# Mutating a nanobody against a Cthe-2314-like HEPN domain protein

The target was a Cthe-2314-like HEPN domain-containing protein from Bacillota.

Target sequence: MTLDDFHFMVGQTIMYCQVIEHDVKHIYAAMHVGDFYENLDKIKKWSLGQTVQKLKELDFNSKSHYISANDYNFLKQMTEKRNHWCHQTYQNFLYNKQFLQSKEYADECRKLAHDNGRLLDVCDALEKVRIQAVKDFGRD

Starting nanobody, numbered sequentially along the chain: EVQLVESGGGLVQAGGSLRLSCVASGIIIDSNQMAWYRQPPGNERDWVATILRESTFYADSVKGRFTVSRDNAKNTLYLQMNSLEPEDTATYYCWDLTRRIWGQGTLVTVSS

Predicted structure:
């Protein structure tokens, strides 16, 4: 993978992470009792992991079951993926001037290709869930 | 209309080979990020391979046996599958990640 393609895919991956975090919080706020915007404000400092756990509890206690068990499992792992791609991706470039020629870079490119695709798939799924939950709970 | 149409699936004996095609229409795929995914019966979709420009990446379960390639003149993505095993039985999907379009899938059944 060229360095330019790597930067492009990392940028996409960061964007997908941000969209997923936004949508998880909006789904929770839509489904929770009370005012939608007050719910958003109350949870705005929650970690992704905390938000996912609370949403899972709310979703499994409802009739709807908006999100699959497989997608909840992925969302629980997403904090680690977000930290890697958002905060740790470029650390090896600082300490290894030959990183682009290394096996470690090749392994990172493979990991990026997989994570990028999986995150996009979850983005698309959660967007549909957010739109439906906002409608079902009268938040539109 | 933009479409991805997979073909080349079928029944094959273990150890055999198959080549899947994904023909794109309404778009040019020559630099797009594209992938093959598969869904085994009763299971979730699994990543198989990704191509971005000239770079290719494979899931560990298929590395060395499967090859993703692209023919820009034919606007077609390929998956060459060698040394097929019964666990390769799945519906195989072509995905254009740039355009956010899935194909409808082609069934591959590997008998022992």
């Amino acid at each position: 993978m060229t360095l330019d393609d790597f930067h492009f895919m990392v940028g996409q991956t960061i964007m997908y992470c941000q969209v997923i975090e936004h949508d998880v919080k909006h789904i929770y706020a839509a489904m929770h009792v009370g005012d939608f915007y007050e719910n958003l404000d109350k949870i705005k400092k929650w970690s992704l992991g905390q938000t996912v756990q609370k949403l899972k509890e709310l979703d499994f206690n409802s009739k709807s079951h908006y999100i699959s068990a497989n997608d909840y499992n992925f969302l629980k792992q997403m904090t680690e993926k977000r930290n890697h791609w958002c905060h740790q991706t470029y650390q090896n470039f600082l300490y290894n001037k030959q990183f682009l020629q290394s096996k470690e870079y090749a392994d990172e490119c493979r990991k990026l290709a997989h994570d990028n695709g999986r995150l996009l798939d979850v983005c698309d799924a959660l967007e549909k869930v957010r739109i439906q939950a906002v409608k079902d709970f009268g938040r539109d | 209309e933009v479409q991805l149409v997979e073909s080349g699936g079928g029944l094959v004996q273990a150890g055999g080979s198959l080549r899947l095609s994904c023909v794109a229409s309404g778009i040019i795929i020559d630099s797009n990020q594209m992938a093959w995914y598969r869904q085994p019966p009763g299971n979730e979709r699994d990543w198989v391979a990704t191509i971005l420009r000239e770079s290719t990446f494979y899931a560990d379960s298929v590395k060395g046996r499967f090859t993703v390639s692209r023919d820009n003149a034919k606007n077609t993505l390929y998956l060459q599958m060698n040394s097929l095993e019964p666990e390769d039985t799945a519906t195989y999907y072509c995905w254009d990640l740039t355009r956010r379009i899935w194909g409808q899938g082609t069934l591959v059944t590997v008998s022992s």

All structures and binding outcomes here were computed predictions, not measurements.

## 1. Serine 55 to threonine and phenylalanine 57 to tyrosine

This variant was predicted to be a far weaker binder than the starting nanobody, which remained the working design. In CDR2, Ser55 had rested against target Met1, and Phe57 against target Met1, Cys109 and Ala113. A new hydroxyl may have suited that nonpolar patch poorly, but the variant had no reliable pose, and neither mutation was tested alone.

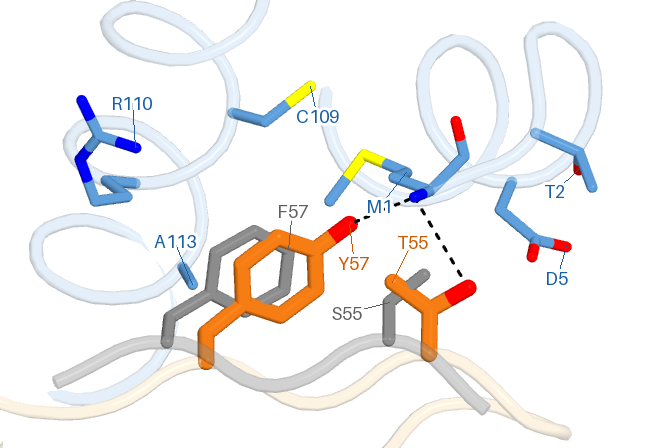
Serine 55 to threonine and phenylalanine 57 to tyrosine near target Met1, Cys109 and Ala113, with old side chains gray, new ones orange and target residues blue. Dashes in these pictures mark polar contacts in a single prediction; a bond that most other predictions lack is treated as absent in the text.

## 2. Serine 55 to aspartate and leucine 97 to tyrosine

For this pair, predicted affinity was far lower than the working design's, and no dependable complex emerged. Aspartate added a charge where serine had met target Met1, while tyrosine put a bulky ring where CDR3's Leu97 had met target Leu120. Either could have spoiled the fit.

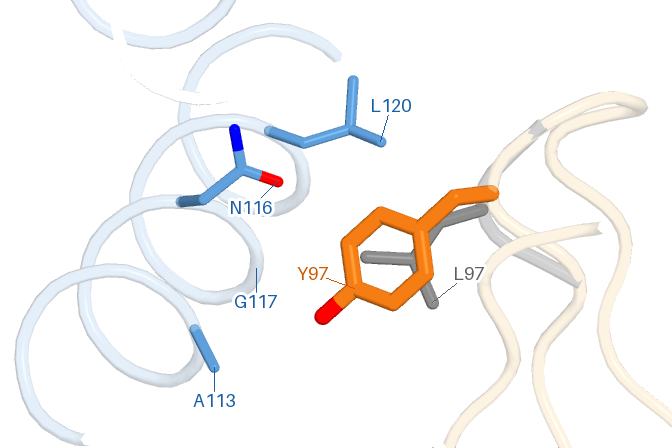
Leucine 97 to tyrosine, laid onto the earlier design's pose, near target Gly117 and Leu120.

## 3. Phenylalanine 57 to tyrosine and tyrosine 58 to tryptophan

This variant's modelled affinity sank far below the working design's, and its placement was uncertain. Binder Tyr58 had only grazed target Arg110, whereas Phe57 had covered a nonpolar patch. Both variants carrying Tyr57 fared badly, which cast suspicion on its hydroxyl without isolating it.

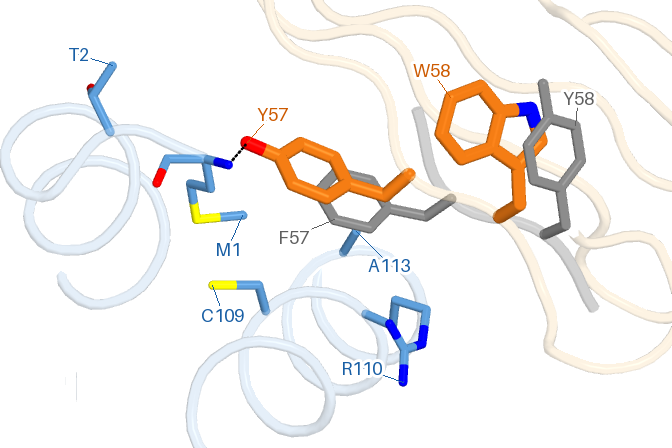
Phenylalanine 57 to tyrosine and tyrosine 58 to tryptophan near target Met1, Cys109, Arg110 and Ala113.

## 4. Glutamine 33 to serine

The serine variant was a far weaker predicted binder than the working design. Gln33, in CDR1, had hydrogen-bonded to target Asn116. Serine was probably too short to reach that partner, although there was no trustworthy pose to check.

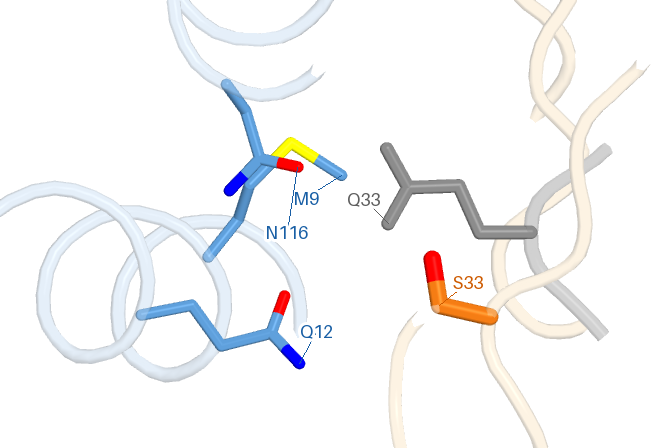
Glutamine 33 to serine near target Met9, Gln12 and Asn116.

## 5. Arginine 53 to asparagine and threonine 56 to isoleucine

With these CDR2 mutations, computed affinity was higher, and both entered the working design. Arg53's salt bridge to target Asp5 gave way to a hydrogen bond from Asn53. Position 56 had no consistent target contact before or after. The compact amide may have fitted better, or isoleucine may have steadied the loop, but their contributions could not be separated.

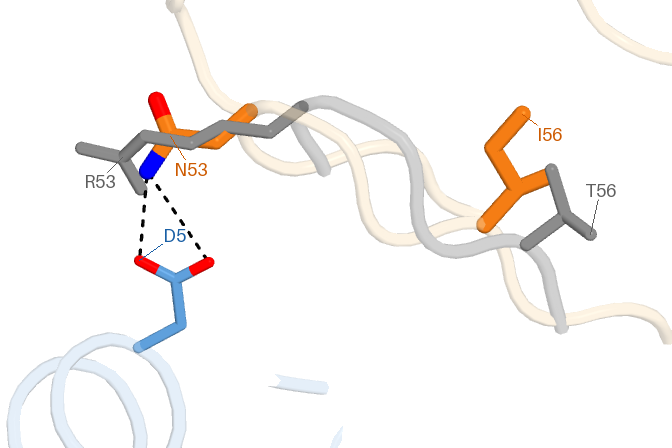
Arginine 53 to asparagine and threonine 56 to isoleucine, with target Asp5.

## 6. Tyrosine 58 to phenylalanine

The variant's expected affinity stayed about level with the working design's, so Tyr58 was retained. Either ring at this CDR2 position only brushed target Arg110, suggesting that the hydroxyl contributed little.

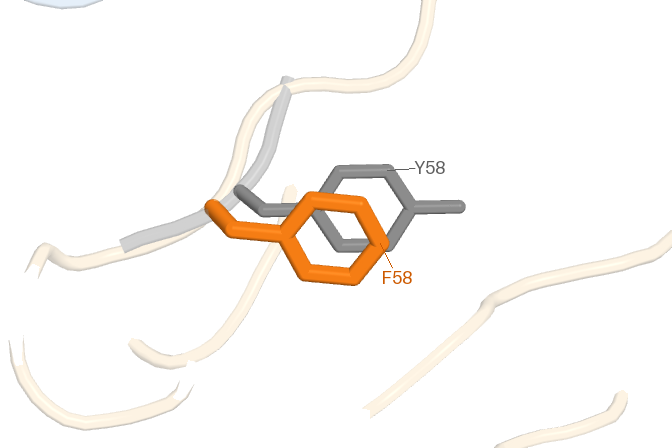
Tyrosine 58 to phenylalanine, with no target residue close enough to draw.

## 7. Glutamine 33 to glutamate

This variant was modelled as a far weaker binder than the working design and lacked a convincing pose. Gln33 had been touching target Met9 and hydrogen-bonding to target Gln12 and Asn116. Glutamate kept the length but added a charge and removed the hydrogen-bond donor. Together with the serine result, this suggested that both reach and a neutral amide mattered.

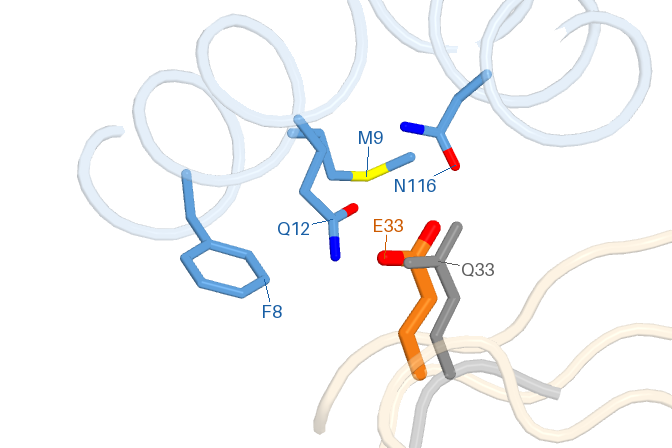
Glutamine 33 to glutamate near target Met9, Gln12 and Asn116.

## 8. Leucine 97 to valine

With valine here, predicted affinity was far lower than the working design's. Leu97 had made a hydrophobic contact with target Leu120. The shorter, beta-branched valine may have failed to span the gap, though the variant could not be placed reliably.

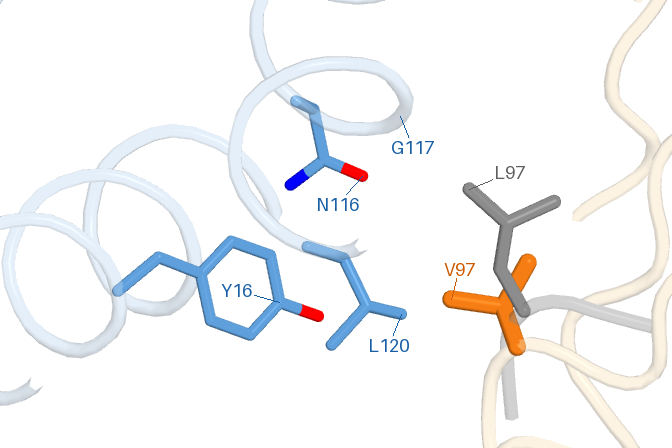
Leucine 97 to valine near target Tyr16, Gly117 and Leu120.

## 9. Serine 55 to arginine

This variant's computed affinity fell far below the working design's, leaving no credible pose. Ser55 had sat against target Met1, where a long, charged side chain was probably hard to accommodate. Unlike the earlier pairs, this single mutation showed that position 55 was sensitive in itself.

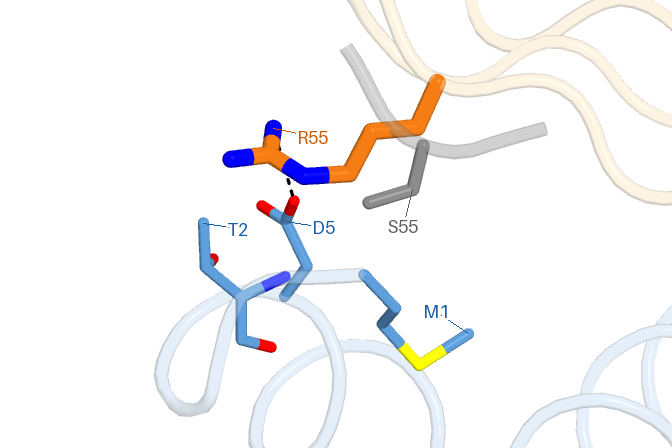
Serine 55 to arginine near target Met1, Thr2 and Asp5.

## 10. Leucine 97 to methionine

The methionine variant was a stronger predicted binder and became the working design. Like leucine, Met97 leaned on target Leu120, and its flexible, unbranched chain may have fitted there more comfortably. Elsewhere, binder Ser55 gained a hydrogen bond to target Asp5, while binder Thr50 and Phe57 lost their packing against target Ala113 and Arg110, respectively. The benefit therefore need not have been purely local.

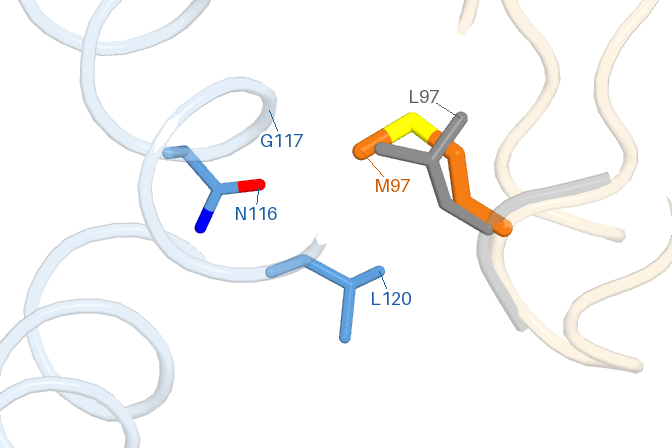
Leucine 97 to methionine near target Asn116, Gly117 and Leu120.

## 11. Tyrosine 58 to phenylalanine, alongside Met97

On this background, modelled affinity was similar to the working design's, and the mutation was left out. Both residues again made only glancing contact with target Arg110, consistent with a position at the rim of the interface.

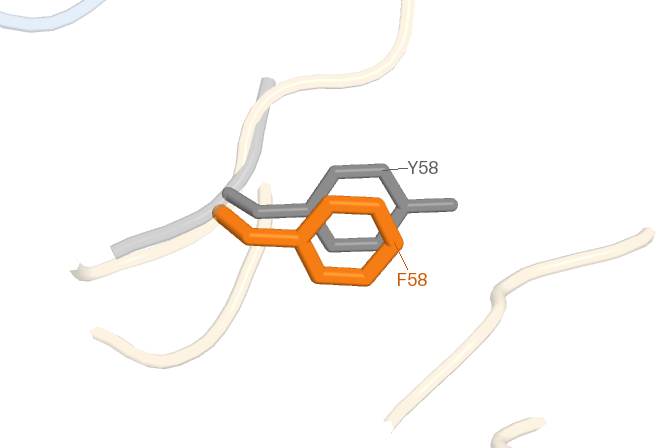
Tyrosine 58 to phenylalanine, with no target residue near enough to show.

## 12. Threonine 50 to isoleucine

This variant's predicted affinity dropped far below the working design's, with no reliable pose. Thr50, in CDR2, had only skimmed target Met9 and Ala113, so its contacts did not explain so large a loss. Its small size or its hydroxyl may have supported the surrounding structure.

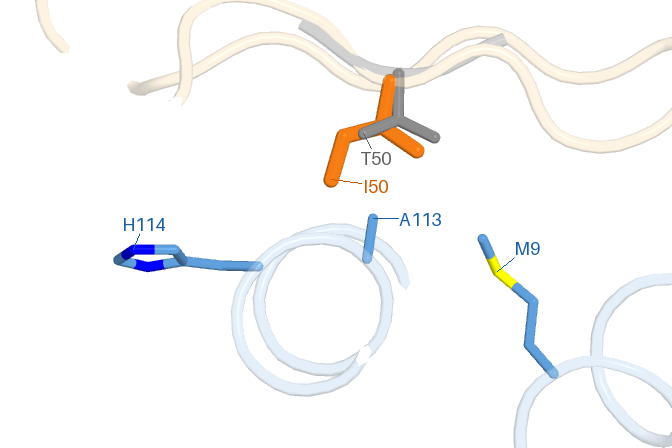
Threonine 50 to isoleucine, overlaid on the earlier design's pose, near target Met9, Ala113 and His114.

## 13. Leucine 52 to arginine and asparagine 53 to arginine

The double arginine variant was predicted to bind more weakly than the working design. Arg52 kept leucine's contacts with target Asp5, Phe8 and Met9, and both arginines formed salt bridges to Asp5, where Asn53 had offered a hydrogen bond. Crowding two positive charges around one carboxylate, beside hydrophobic residues, may have cost more than the bridges returned.

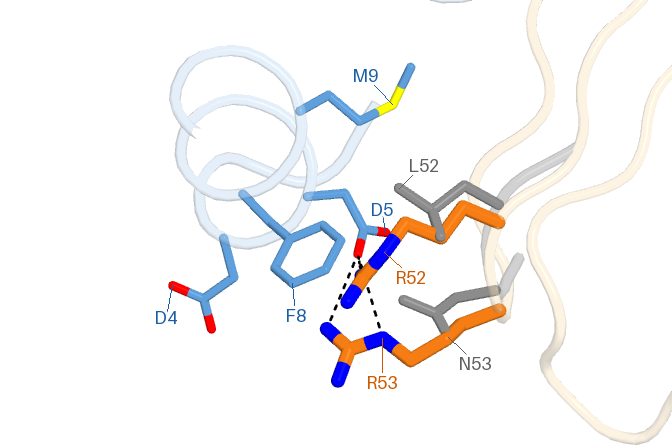
Leucine 52 to arginine and asparagine 53 to arginine near target Asp5, Phe8 and Met9.

## 14. Leucine 52 to glutamine and serine 55 to valine

For this CDR2 pair, computed affinity was far lower than the working design's, and the binding geometry was unresolved. Glutamine made position 52 polar where leucine had covered target Phe8 and Met9. Valine removed the hydroxyl from Ser55, which had hydrogen-bonded to target Asp5. Either or both could have been responsible.

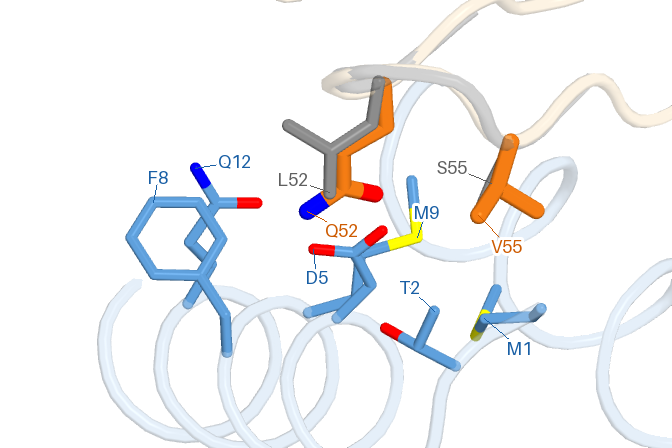
Leucine 52 to glutamine and serine 55 to valine, laid onto the earlier design's pose, near target Met1, Asp5, Phe8 and Met9.

## 15. Tryptophan 95 to phenylalanine

This variant's expected affinity sank below the working design's. CDR3's Trp95 had spanned target Gly117, Leu120 and Asp121, but phenylalanine reached only Leu120, and the pose shifted. Binder Tyr37 picked up contacts with all three, including a hydrogen bond to the Gly117 backbone. Meanwhile, binder Trp47 and Leu52 lost their packing against target Arg110 and Phe8, respectively, and binder Ser55 lost its bond to target Asp5. The broad indole probably filled the space over the glycine and helped orient the nanobody.

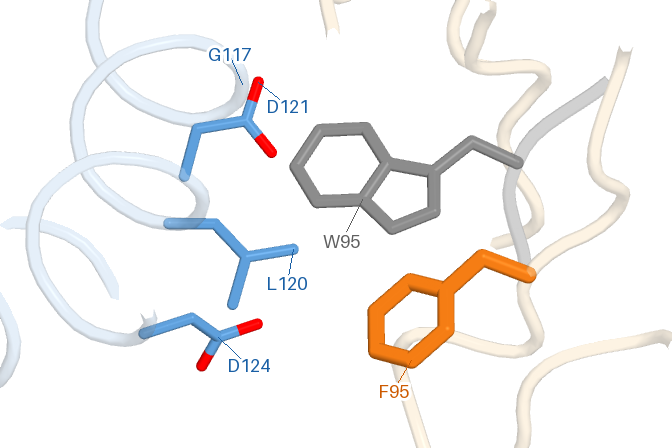
Tryptophan 95 to phenylalanine near target Gly117, Leu120 and Asp121.

## 16. Phenylalanine 57 to valine

This variant was modelled as a stronger binder and replaced the working design. Val57 kept the contacts with target Met1 and Ala113 and exchanged Cys109 for Arg110. Binder Asn53 and Ser55 now nestled against target Asp5, and Ser55 gained a hydrogen bond to the backbone of target Thr2. A smaller hydrophobic side chain may have let CDR2 settle closer.

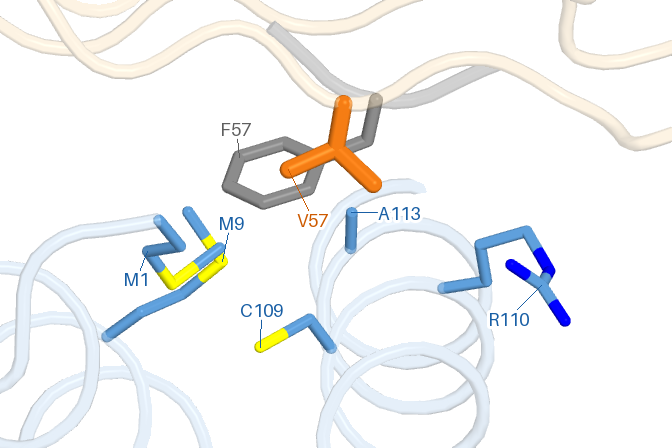
Phenylalanine 57 to valine near target Met1, Cys109, Arg110 and Ala113.

## 17. Leucine 52 to phenylalanine

With phenylalanine here, predicted affinity was similar to the working design's, so Leu52 stayed. The ring kept the contacts with target Asp5 and Phe8 but lost Met9. Its larger nonpolar surface may have offset that loss.

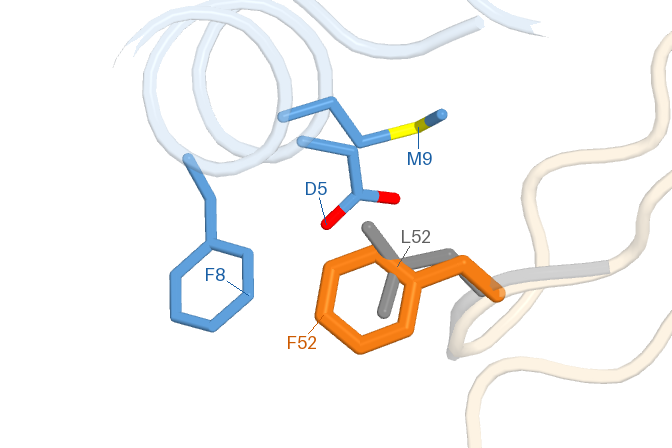
Leucine 52 to phenylalanine near target Asp5, Phe8 and Met9.

## The final design and what the predictions favor

The best design was variant 16, predicted to bind far more strongly than the start. It carried arginine 53 to asparagine, threonine 56 to isoleucine, phenylalanine 57 to valine and leucine 97 to methionine.

Final sequence: EVQLVESGGGLVQAGGSLRLSCVASGIIIDSNQMAWYRQPPGNERDWVATILNESIVYADSVKGRFTVSRDNAKNTLYLQMNSLEPEDTATYYCWDMTRRIWGQGTLVTVSS

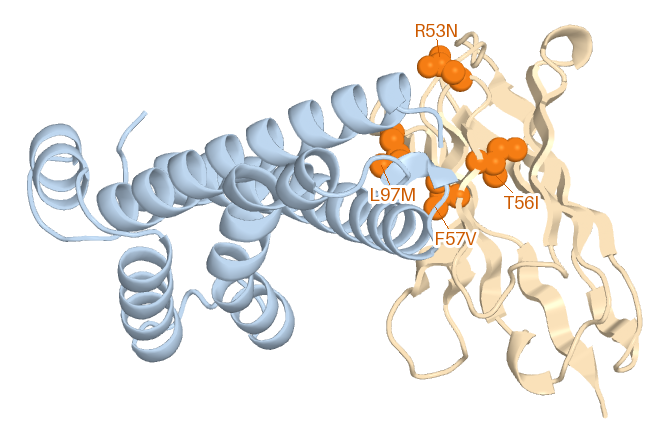
The whole final complex, with the target pale blue, the binder pale orange and side chains that differ from the start as orange spheres.

On this mostly helical site, the predictions favored compact CDR2 side chains: Asn53 and Ser55 hydrogen-bonding to target Asp5, and a small hydrophobic Val57 against target Met1, Arg110 and Ala113. Binder position 52 did best with leucine or phenylalanine beside target Phe8, and position 33 with glutamine reaching target Gln12 and Asn116. In CDR3, broad Trp95 and flexible Met97 were preferred around target Leu120.

The confidently modelled final interface also included binder Trp47 against target Arg110, Ala113 and His114, and salt bridges from binder Asp60 to target Arg110 and binder Arg100 to target Asp124. Those binder positions were never varied.

The predictions argued against shortening or charging Gln33, shrinking Trp95, and placing isoleucine at binder position 50, arginine at 55 or valine at 97. Tyrosine at 57 or 97, polar residues at 52 and other replacements for Ser55 also looked unfavorable, but were tested only in pairs.